# Minibinder mutations against a liver-like fatty acid-binding protein

## Target and site

The target is a liver-like fatty acid-binding protein from Enteropneusta, a member of a family of small β-barrel proteins that carry lipids. The sequence may be one domain of it. Structures and outcomes alike are computed here; nothing has been measured.

Target sequence: MAGCDTADLVGKWELVRHENSEALFAAIGVPEELRQKMAAIKNTMDIQEQDGDWVITETTFPGQPDRVQKFRLGQEEELPTLFGKRKCIVTLEGGKLMNRSANPEEPIEFVGCREVINGELVVKAILPKKDVVGTAYYAKIG

The binder is a 65-residue, three-helix minibinder.

Starting design: MSEEELNFTPEQIEEAERILRQKIEENASPEAAMAYFFAALKKRFRRSKISEKQIIRLVLYVIDQ

The site combines a helical stretch (Phe25, Ile28, Glu33, Leu34, Lys37, Met38) with nearby loops and strand ends (Ile41, Thr60, Phe61, Gln64, Arg67, Pro80 to Lys85). It is largely greasy, with basic residues at its edges. Helix 1 of the starting binder lies over the target's Phe61 and Gln64, helix 2 runs along the helical stretch, and helix 3 covers Leu34 and Lys37. Each round tests mutations on the incumbent, the best design so far.

## E26Q with I63H

Glu26, in helix 1 of the binder, makes only slight contact with the target's Gly84 and Lys85. Ile63, in helix 3, rests against the target's Lys37 and Phe61. With E26Q and I63H, the binder likely ranks far below the incumbent, which stays unchanged. The prediction no longer settles on a trustworthy placement, so no new contacts can be read. Histidine is more polar than isoleucine and probably suits the greasy side of Phe61 less well, but the two mutations are not separated.

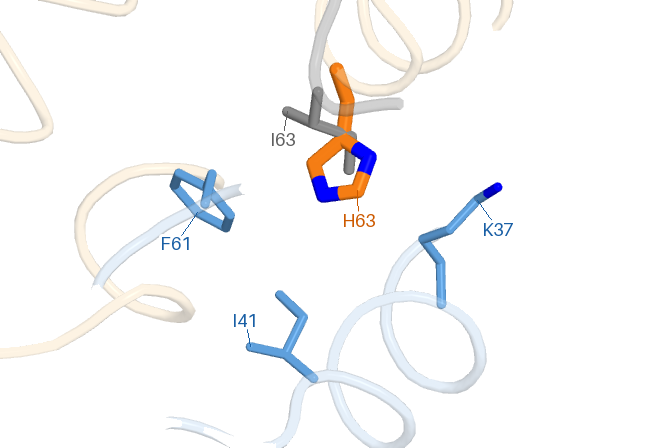
I63H in close-up, with the old side chain in gray, the new one in orange and the target's Lys37, Ile41 and Phe61 in blue. Each close-up shows one of several predicted models, with close polar atoms joined by dashes; some don't hold up in repeat predictions, and the text doesn't count them.

## Y36G

Tyr36 sits in helix 2 of the binder, where its side chain hydrogen-bonds to the backbone of the target's Leu82. On this prediction, Y36G would make binding much weaker, and the incumbent stays. Again the modeled complex has no dependable placement. Glycine removes the whole aromatic side chain and tends to loosen helices, which likely accounts for the loss.

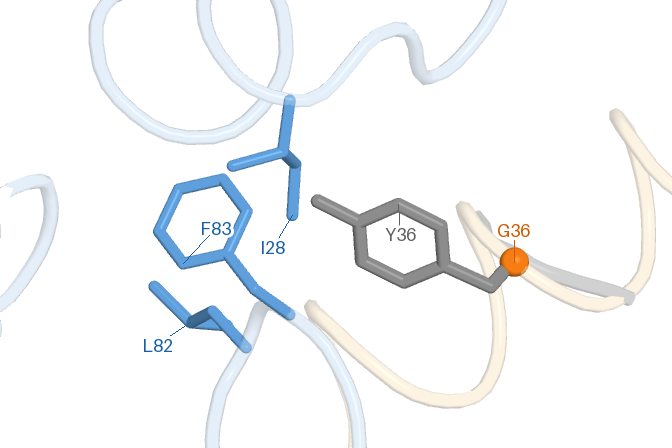
Y36G laid onto the earlier design's pose, with the target's Ile28, Leu82 and Phe83.

## E26D with E31Q

Glu26 is again the helix 1 residue near the target's Gly84 and Lys85. Glu31, in helix 2, lies against the target's Phe25 and Met38. What is modeled in this case is E26D with E31Q, and the pair appears to enhance binding to the target. Both mutations carry forward in a new incumbent. Asp26 now contacts Lys85 and shares a backbone-to-backbone hydrogen bond with it, while Gln31 keeps its two contacts and adds Ile41. A neutral side chain probably sits more easily than a charged one among these greasy residues, though the pair shares the credit.

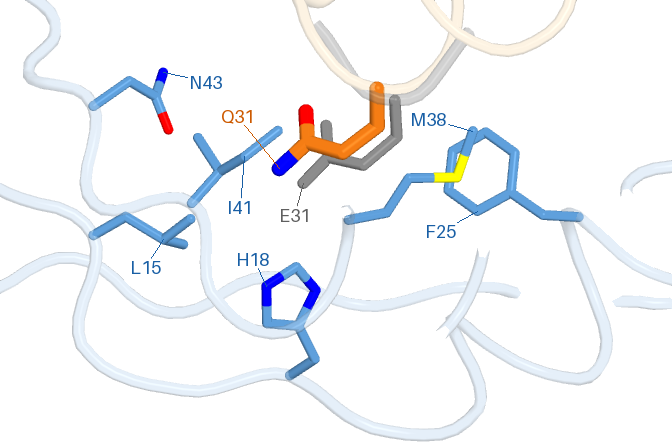
E31Q in close-up, with the target's Leu15, His18, Phe25, Met38, Ile41 and Asn43.

## D26Q with L60R

Asp26 holds the contacts with the target's Lys85 just described. Leu60, in helix 3 of the binder, covers the target's Leu34 and Lys37. Modeling suggests that, upon D26Q and L60R, the binder loses affinity for the target, so the incumbent stays. Gln26 retains the backbone bond but not the side-chain contact. Arg60 gives up both of leucine's contacts for a hydrogen bond to the backbone of Glu33, and the binder's Met34 also leaves Leu34. Placing a charge where a greasy side chain had covered Leu34 is a likely cost.

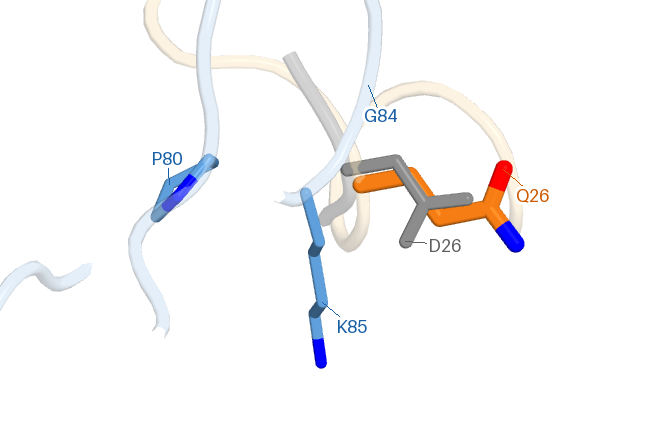
D26Q in close-up, with the target's Pro80, Gly84 and Lys85.

## N27D with P30V

Asn27 lies in the loop after helix 1. Its backbone hydrogen-bonds to the target's Arg67, and its side chain to the backbone of Gly84. Pro30, at the start of helix 2, touches the target's Ile41, Asn43, Thr60 and Phe61. What N27D and P30V do to binding, by prediction, is weaken it; the incumbent stays. Asp27 keeps the Arg67 bond but loses the one to Gly84, whereas Val30 reproduces all of proline's contacts. The lost bond is a plausible cause, but the mutations are not tested apart.

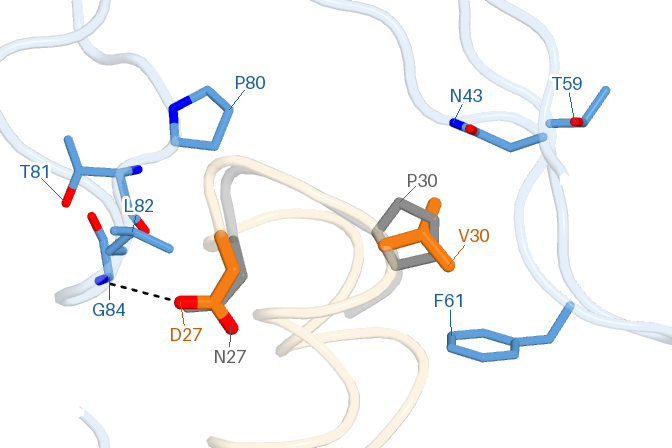
P30V and N27D in close-up, with the target's Asn43, Thr59, Phe61, Pro80, Thr81, Leu82 and Gly84.

## E25R with P30D

Glu25, in helix 1 of the binder, lies loosely near the target's Arg67, Pro80 and Lys85. Pro30 makes the four contacts listed in the previous round. The variant carrying E25R and P30D behaves, in the model, as a binder equivalent to the incumbent, which is kept. Arg25 brings a positive charge near the positive Lys85, while Asp30 forms a salt bridge with Arg67 and gives up Asn43. Tyr36 loses its contacts with Leu82. Unfavorable and favorable charge pairings may roughly cancel.

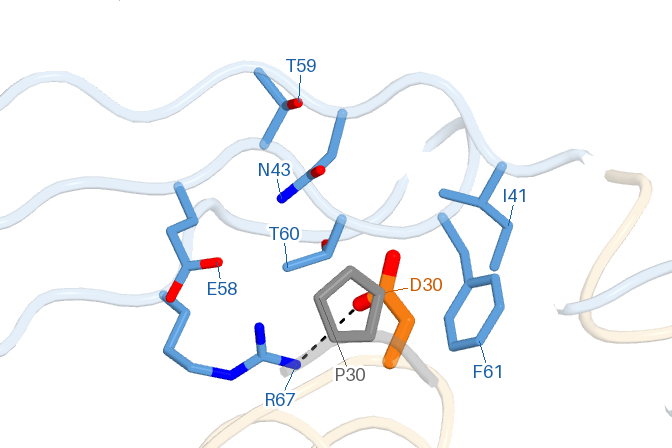
P30D in close-up, with the target's Ile41, Asn43, Glu58, Thr59, Thr60, Phe61 and Arg67.

## L20F with A35Q

Leu20, in helix 1 of the binder, covers the target's Phe61 and Gln64. Ala35, in helix 2, lightly meets the target's Phe25, Ile28, Val30 and Met38. With L20F and A35Q, the binder likely ranks below the incumbent, which stays. Phe20 keeps both of leucine's contacts. Gln35 gains hydrogen bonds to the backbone of Ile28, Gly29 and Val30, yet Asp26 loses its side-chain contact with Lys85. The contacts do not clearly explain the drop; extra bonds alone evidently do not secure a better prediction.

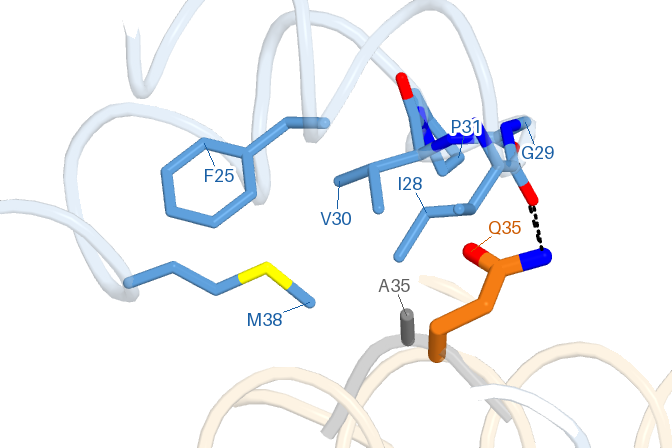
A35Q in close-up, with the target's Phe25, Ile28, Gly29, Val30, Pro31 and Met38.

## Q31E with A35L

Gln31 touches the target's Phe25, Met38 and Ile41, and Ala35 has the same light contacts as before. On this prediction, Q31E with A35L would make binding weaker, and the incumbent stays. Glu31 loses Ile41. Leu35 presses against Ile28 and Val30, while the binder's Ile56 lets go of the target's Pro31. Returning a negative charge to a mostly greasy pocket probably hurts, although the bulkier Leu35 could share the blame.

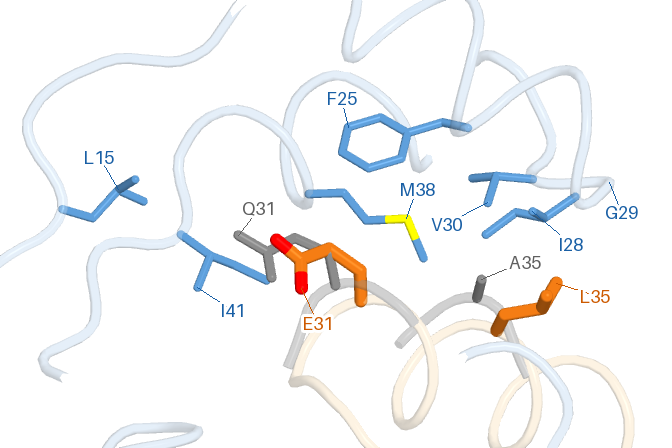
Q31E and A35L in close-up, with the target's Leu15, Phe25, Ile28, Gly29, Val30, Met38 and Ile41.

## N27F with I56V

Asn27 again offers a backbone bond to the target's Arg67 and a side-chain bond to the backbone of Gly84. Ile56, in helix 3 of the binder, touches the target's Pro31, Glu33 and Leu34. What is modeled in this case is N27F with I56V, and the two together appear to enhance binding to the target. They join the incumbent. Phe27 keeps the Arg67 bond and now covers Leu82, Phe83 and Gly84; Val56 keeps all of isoleucine's contacts. Tyr36 loses its hydrogen bond to Leu82. The new aromatic surface against Leu82 and Phe83 is the likeliest gain, though this round does not isolate it.

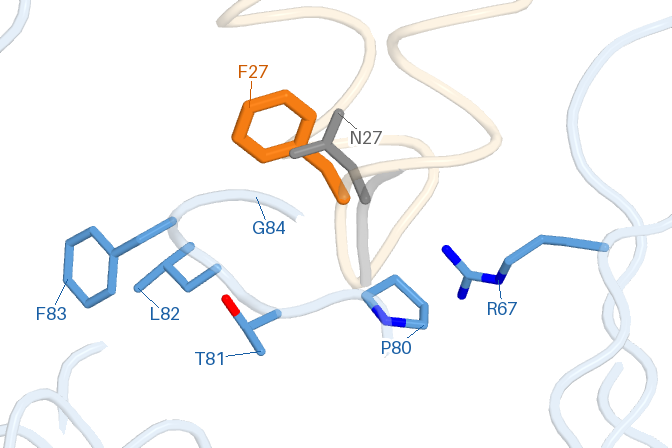
N27F in close-up, with the target's Arg67, Pro80, Thr81, Leu82, Phe83 and Gly84.

## I24Y

Ile24, in helix 1 of the binder, lies against the target's Thr60, Phe61 and Gln64, and its backbone hydrogen-bonds to Arg67. Modeling suggests that, upon I24Y, the binder loses much of its affinity for the target. The incumbent stays. Tyr24 contacts and hydrogen-bonds with Arg67 but no longer touches Phe61. The binder's Leu20 loses Phe61 and Gln64, and Glu25 loses a salt bridge with Lys85. The larger, more polar side chain probably displaces its neighbors.

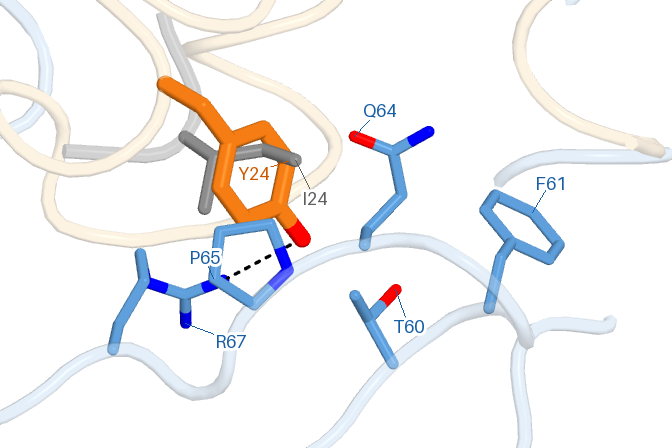
I24Y in close-up, with the target's Thr60, Phe61, Gln64, Pro65 and Arg67.

## M34Q with V59T

Met34, in helix 2 of the binder, spans the target's Leu34, Lys37, Met38 and Phe61. Val59, in helix 3, rests on the target's Leu34. What M34Q and V59T do to binding, by prediction, is weaken it severely, so the incumbent stays. Gln34 keeps only Met38 and Phe61, while Thr59 still reaches Leu34. Both mutations put polar groups where greasy ones had been, a likely penalty that cannot be divided between them.

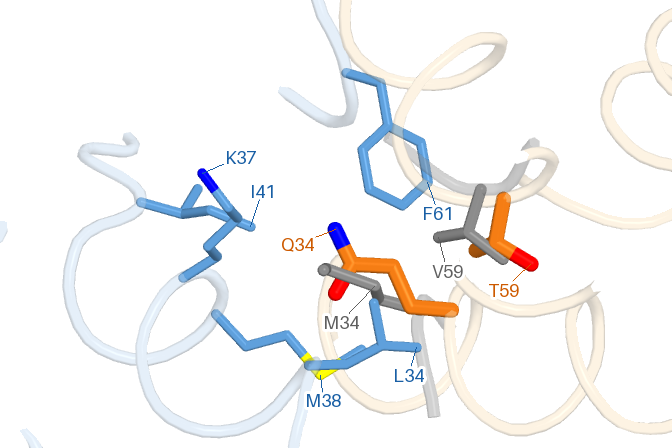
M34Q and V59T in close-up, with the target's Leu34, Lys37, Met38, Ile41 and Phe61.

## F27V

Phe27, in the loop after helix 1, covers the target's Leu82, Phe83 and Gly84 while its backbone bonds to Arg67. Variant F27V behaves, in the prediction, as a compromised binder, and the incumbent stays. Val27 keeps the backbone bond but touches only Leu82. Tyr36 regains its hydrogen bond to Leu82, which does not make up the difference. Valine is probably too small to cover this patch. As a single mutation, this isolates the advantage of phenylalanine over valine here.

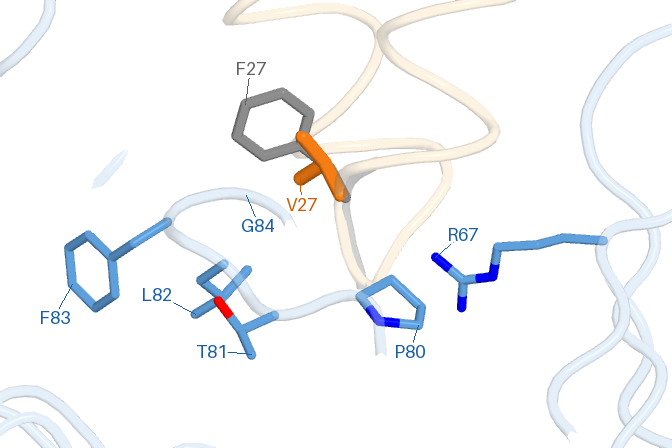
F27V in close-up, with the target's Arg67, Pro80, Thr81, Leu82, Phe83 and Gly84.

## A28D with D64K

Ala28, in the same loop, touches the target's Thr81 and makes backbone hydrogen bonds to Arg67 and Thr81. Asp64, near the end of helix 3, forms a salt bridge with the target's Lys37. With A28D and D64K, the binder likely ranks far below the incumbent, which stays. Asp28 actually gains contacts, including a side-chain bond to the backbone of Leu82. Lys64 has no lasting contact. Swapping a negative charge for a positive one near Lys37 is the likelier fault, but Asp28 is not cleared.

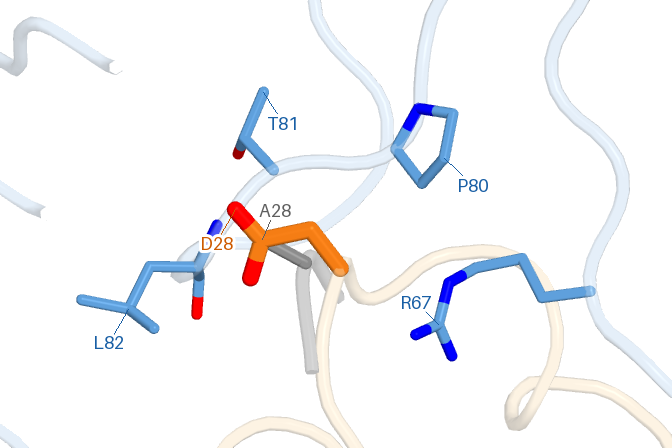
A28D in close-up, with the target's Arg67, Pro80, Thr81 and Leu82.

## E25F with D64E

Glu25 now forms a salt bridge with the target's Lys85, and Asp64 has its own with Lys37. On this prediction, E25F with D64E would make binding much weaker, and the incumbent stays. Glu64 preserves its salt bridge. Phe25 drops Lys85 and turns to Thr60, Pro65 and Arg67, while the binder's Leu20 loses Phe61 and Gln64. A bulky aromatic probably crowds out Leu20, though the pair is not separated.

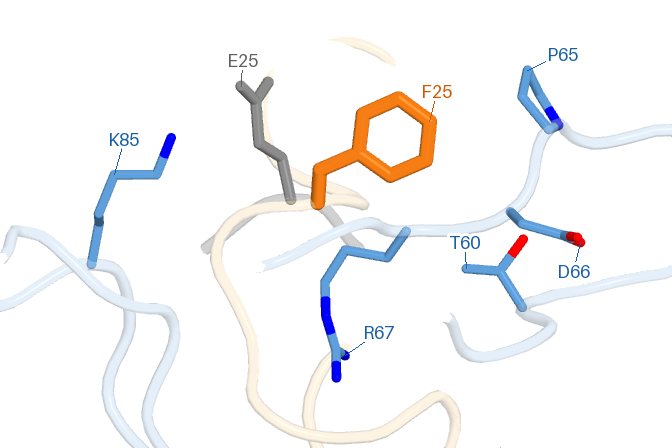
E25F in close-up, with the target's Thr60, Pro65, Asp66, Arg67 and Lys85.

## D26Q with A32F

Asp26 has its backbone bond and side-chain contact with the target's Lys85. Ala32, in helix 2 of the binder, grazes the target's Phe25 and Leu82. What is modeled in this case is D26Q with A32F, and the pair appears to leave binding to the target unaffected; the incumbent is kept. Gln26 retains only the backbone bond, and Glu25 loses its salt bridge with Lys85. Phe32 reaches the target's Leu24, Phe25 and Leu82. Added greasy contact may offset the weaker hold on Lys85.

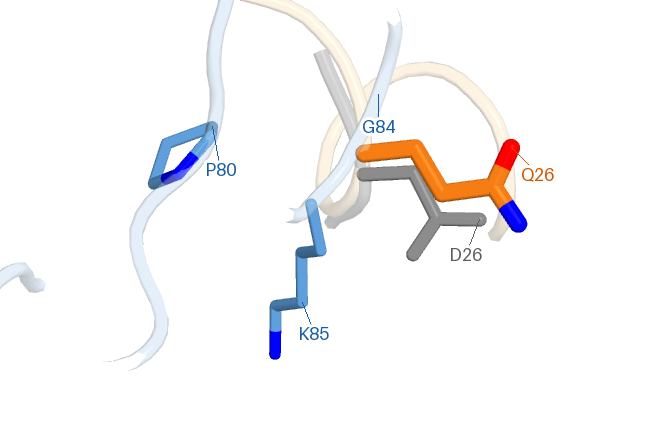
D26Q in close-up, with the target's Pro80, Gly84 and Lys85.

## A39F

Ala39, in helix 2 of the binder, has no lasting contact with the target. Modeling suggests that, upon A39F, the binder gains affinity for the target, and the mutation enters the incumbent. Phe39 covers the target's Ile28, Gly29 and Val30, while the neighboring Phe38 gives up Val30. Filling unused space with a greasy aromatic is the likely benefit, and as a single mutation it takes the credit alone.

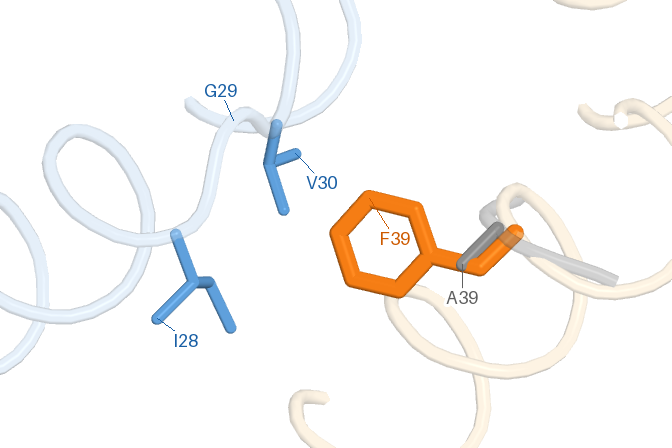
A39F in close-up, with the target's Ile28, Gly29 and Val30.

## L20F with I63M

Leu20 covers the target's Phe61 and Gln64, and Ile63 touches Lys37 and Phe61. What L20F and I63M do to binding, by prediction, is weaken it, and the incumbent stays. Phe20 and Met63 each keep only Phe61. Ile24 also loses Arg67, and Met34 loses Phe61. All these side chains are greasy, so size and shape probably matter here more than polarity.

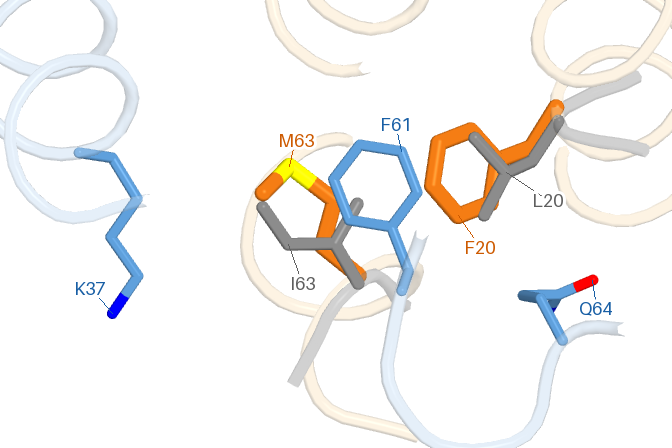
I63M and L20F in close-up, with the target's Lys37, Phe61 and Gln64.

## Overall best design

The best design carries E26D, N27F, E31Q, A39F and I56V. It is predicted to bind far better than the starting design, through a confidently modeled interface.

Final design: MSEEELNFTPEQIEEAERILRQKIEDFASPQAAMAYFFFALKKRFRRSKISEKQIVRLVLYVIDQ

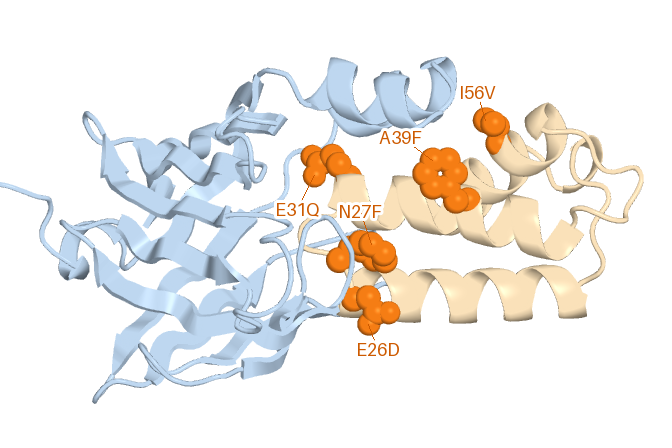
The whole final complex, with the target in pale blue, the binder in pale orange and the side chains that differ from the start as orange spheres.

## What this target wants from a binder

The predictions favor a greasy core with a few well-placed charges. Around the target's Phe61, they favor keeping Leu20, Ile24, Met34 and Ile63. Tyrosine at 24 is strongly disfavored on its own; the replacements at 20, 34 and 63 also do poorly, but always in pairs. On helix 3, Val59 and Leu60 likewise look best left greasy against the target's Leu34.

Two positions reward a large aromatic. Phe27 covers the target's Leu82 to Gly84 and outperforms valine directly; Phe39 fills space beside Ile28 to Val30. Tyr36 should not become glycine, although its hydrogen bond to Leu82 seems dispensable, since N27F with I56V improves the prediction without it.

At 31, neutral glutamine looks better than glutamate in both directions tested, each time with a partner mutation. Ala35 gains nothing from glutamine or leucine in paired tests, despite new contacts.

Charge should complement the target's basic residues. Asp64 suits Lys37, and lysine there is a poor prospect. Near Lys85, Asp26 is a sound choice, but glutamine may be tolerated. Glu25 can form a salt bridge with Lys85, yet predicted binding holds in a variant that loses it, so that bond looks helpful at most. Position 30 seems flexible: aspartate can pair with Arg67 without a clear net gain.

The main things to avoid are polar groups in the greasy core, positive charges beside the target's lysines, and bulk that pushes Leu20 off Phe61.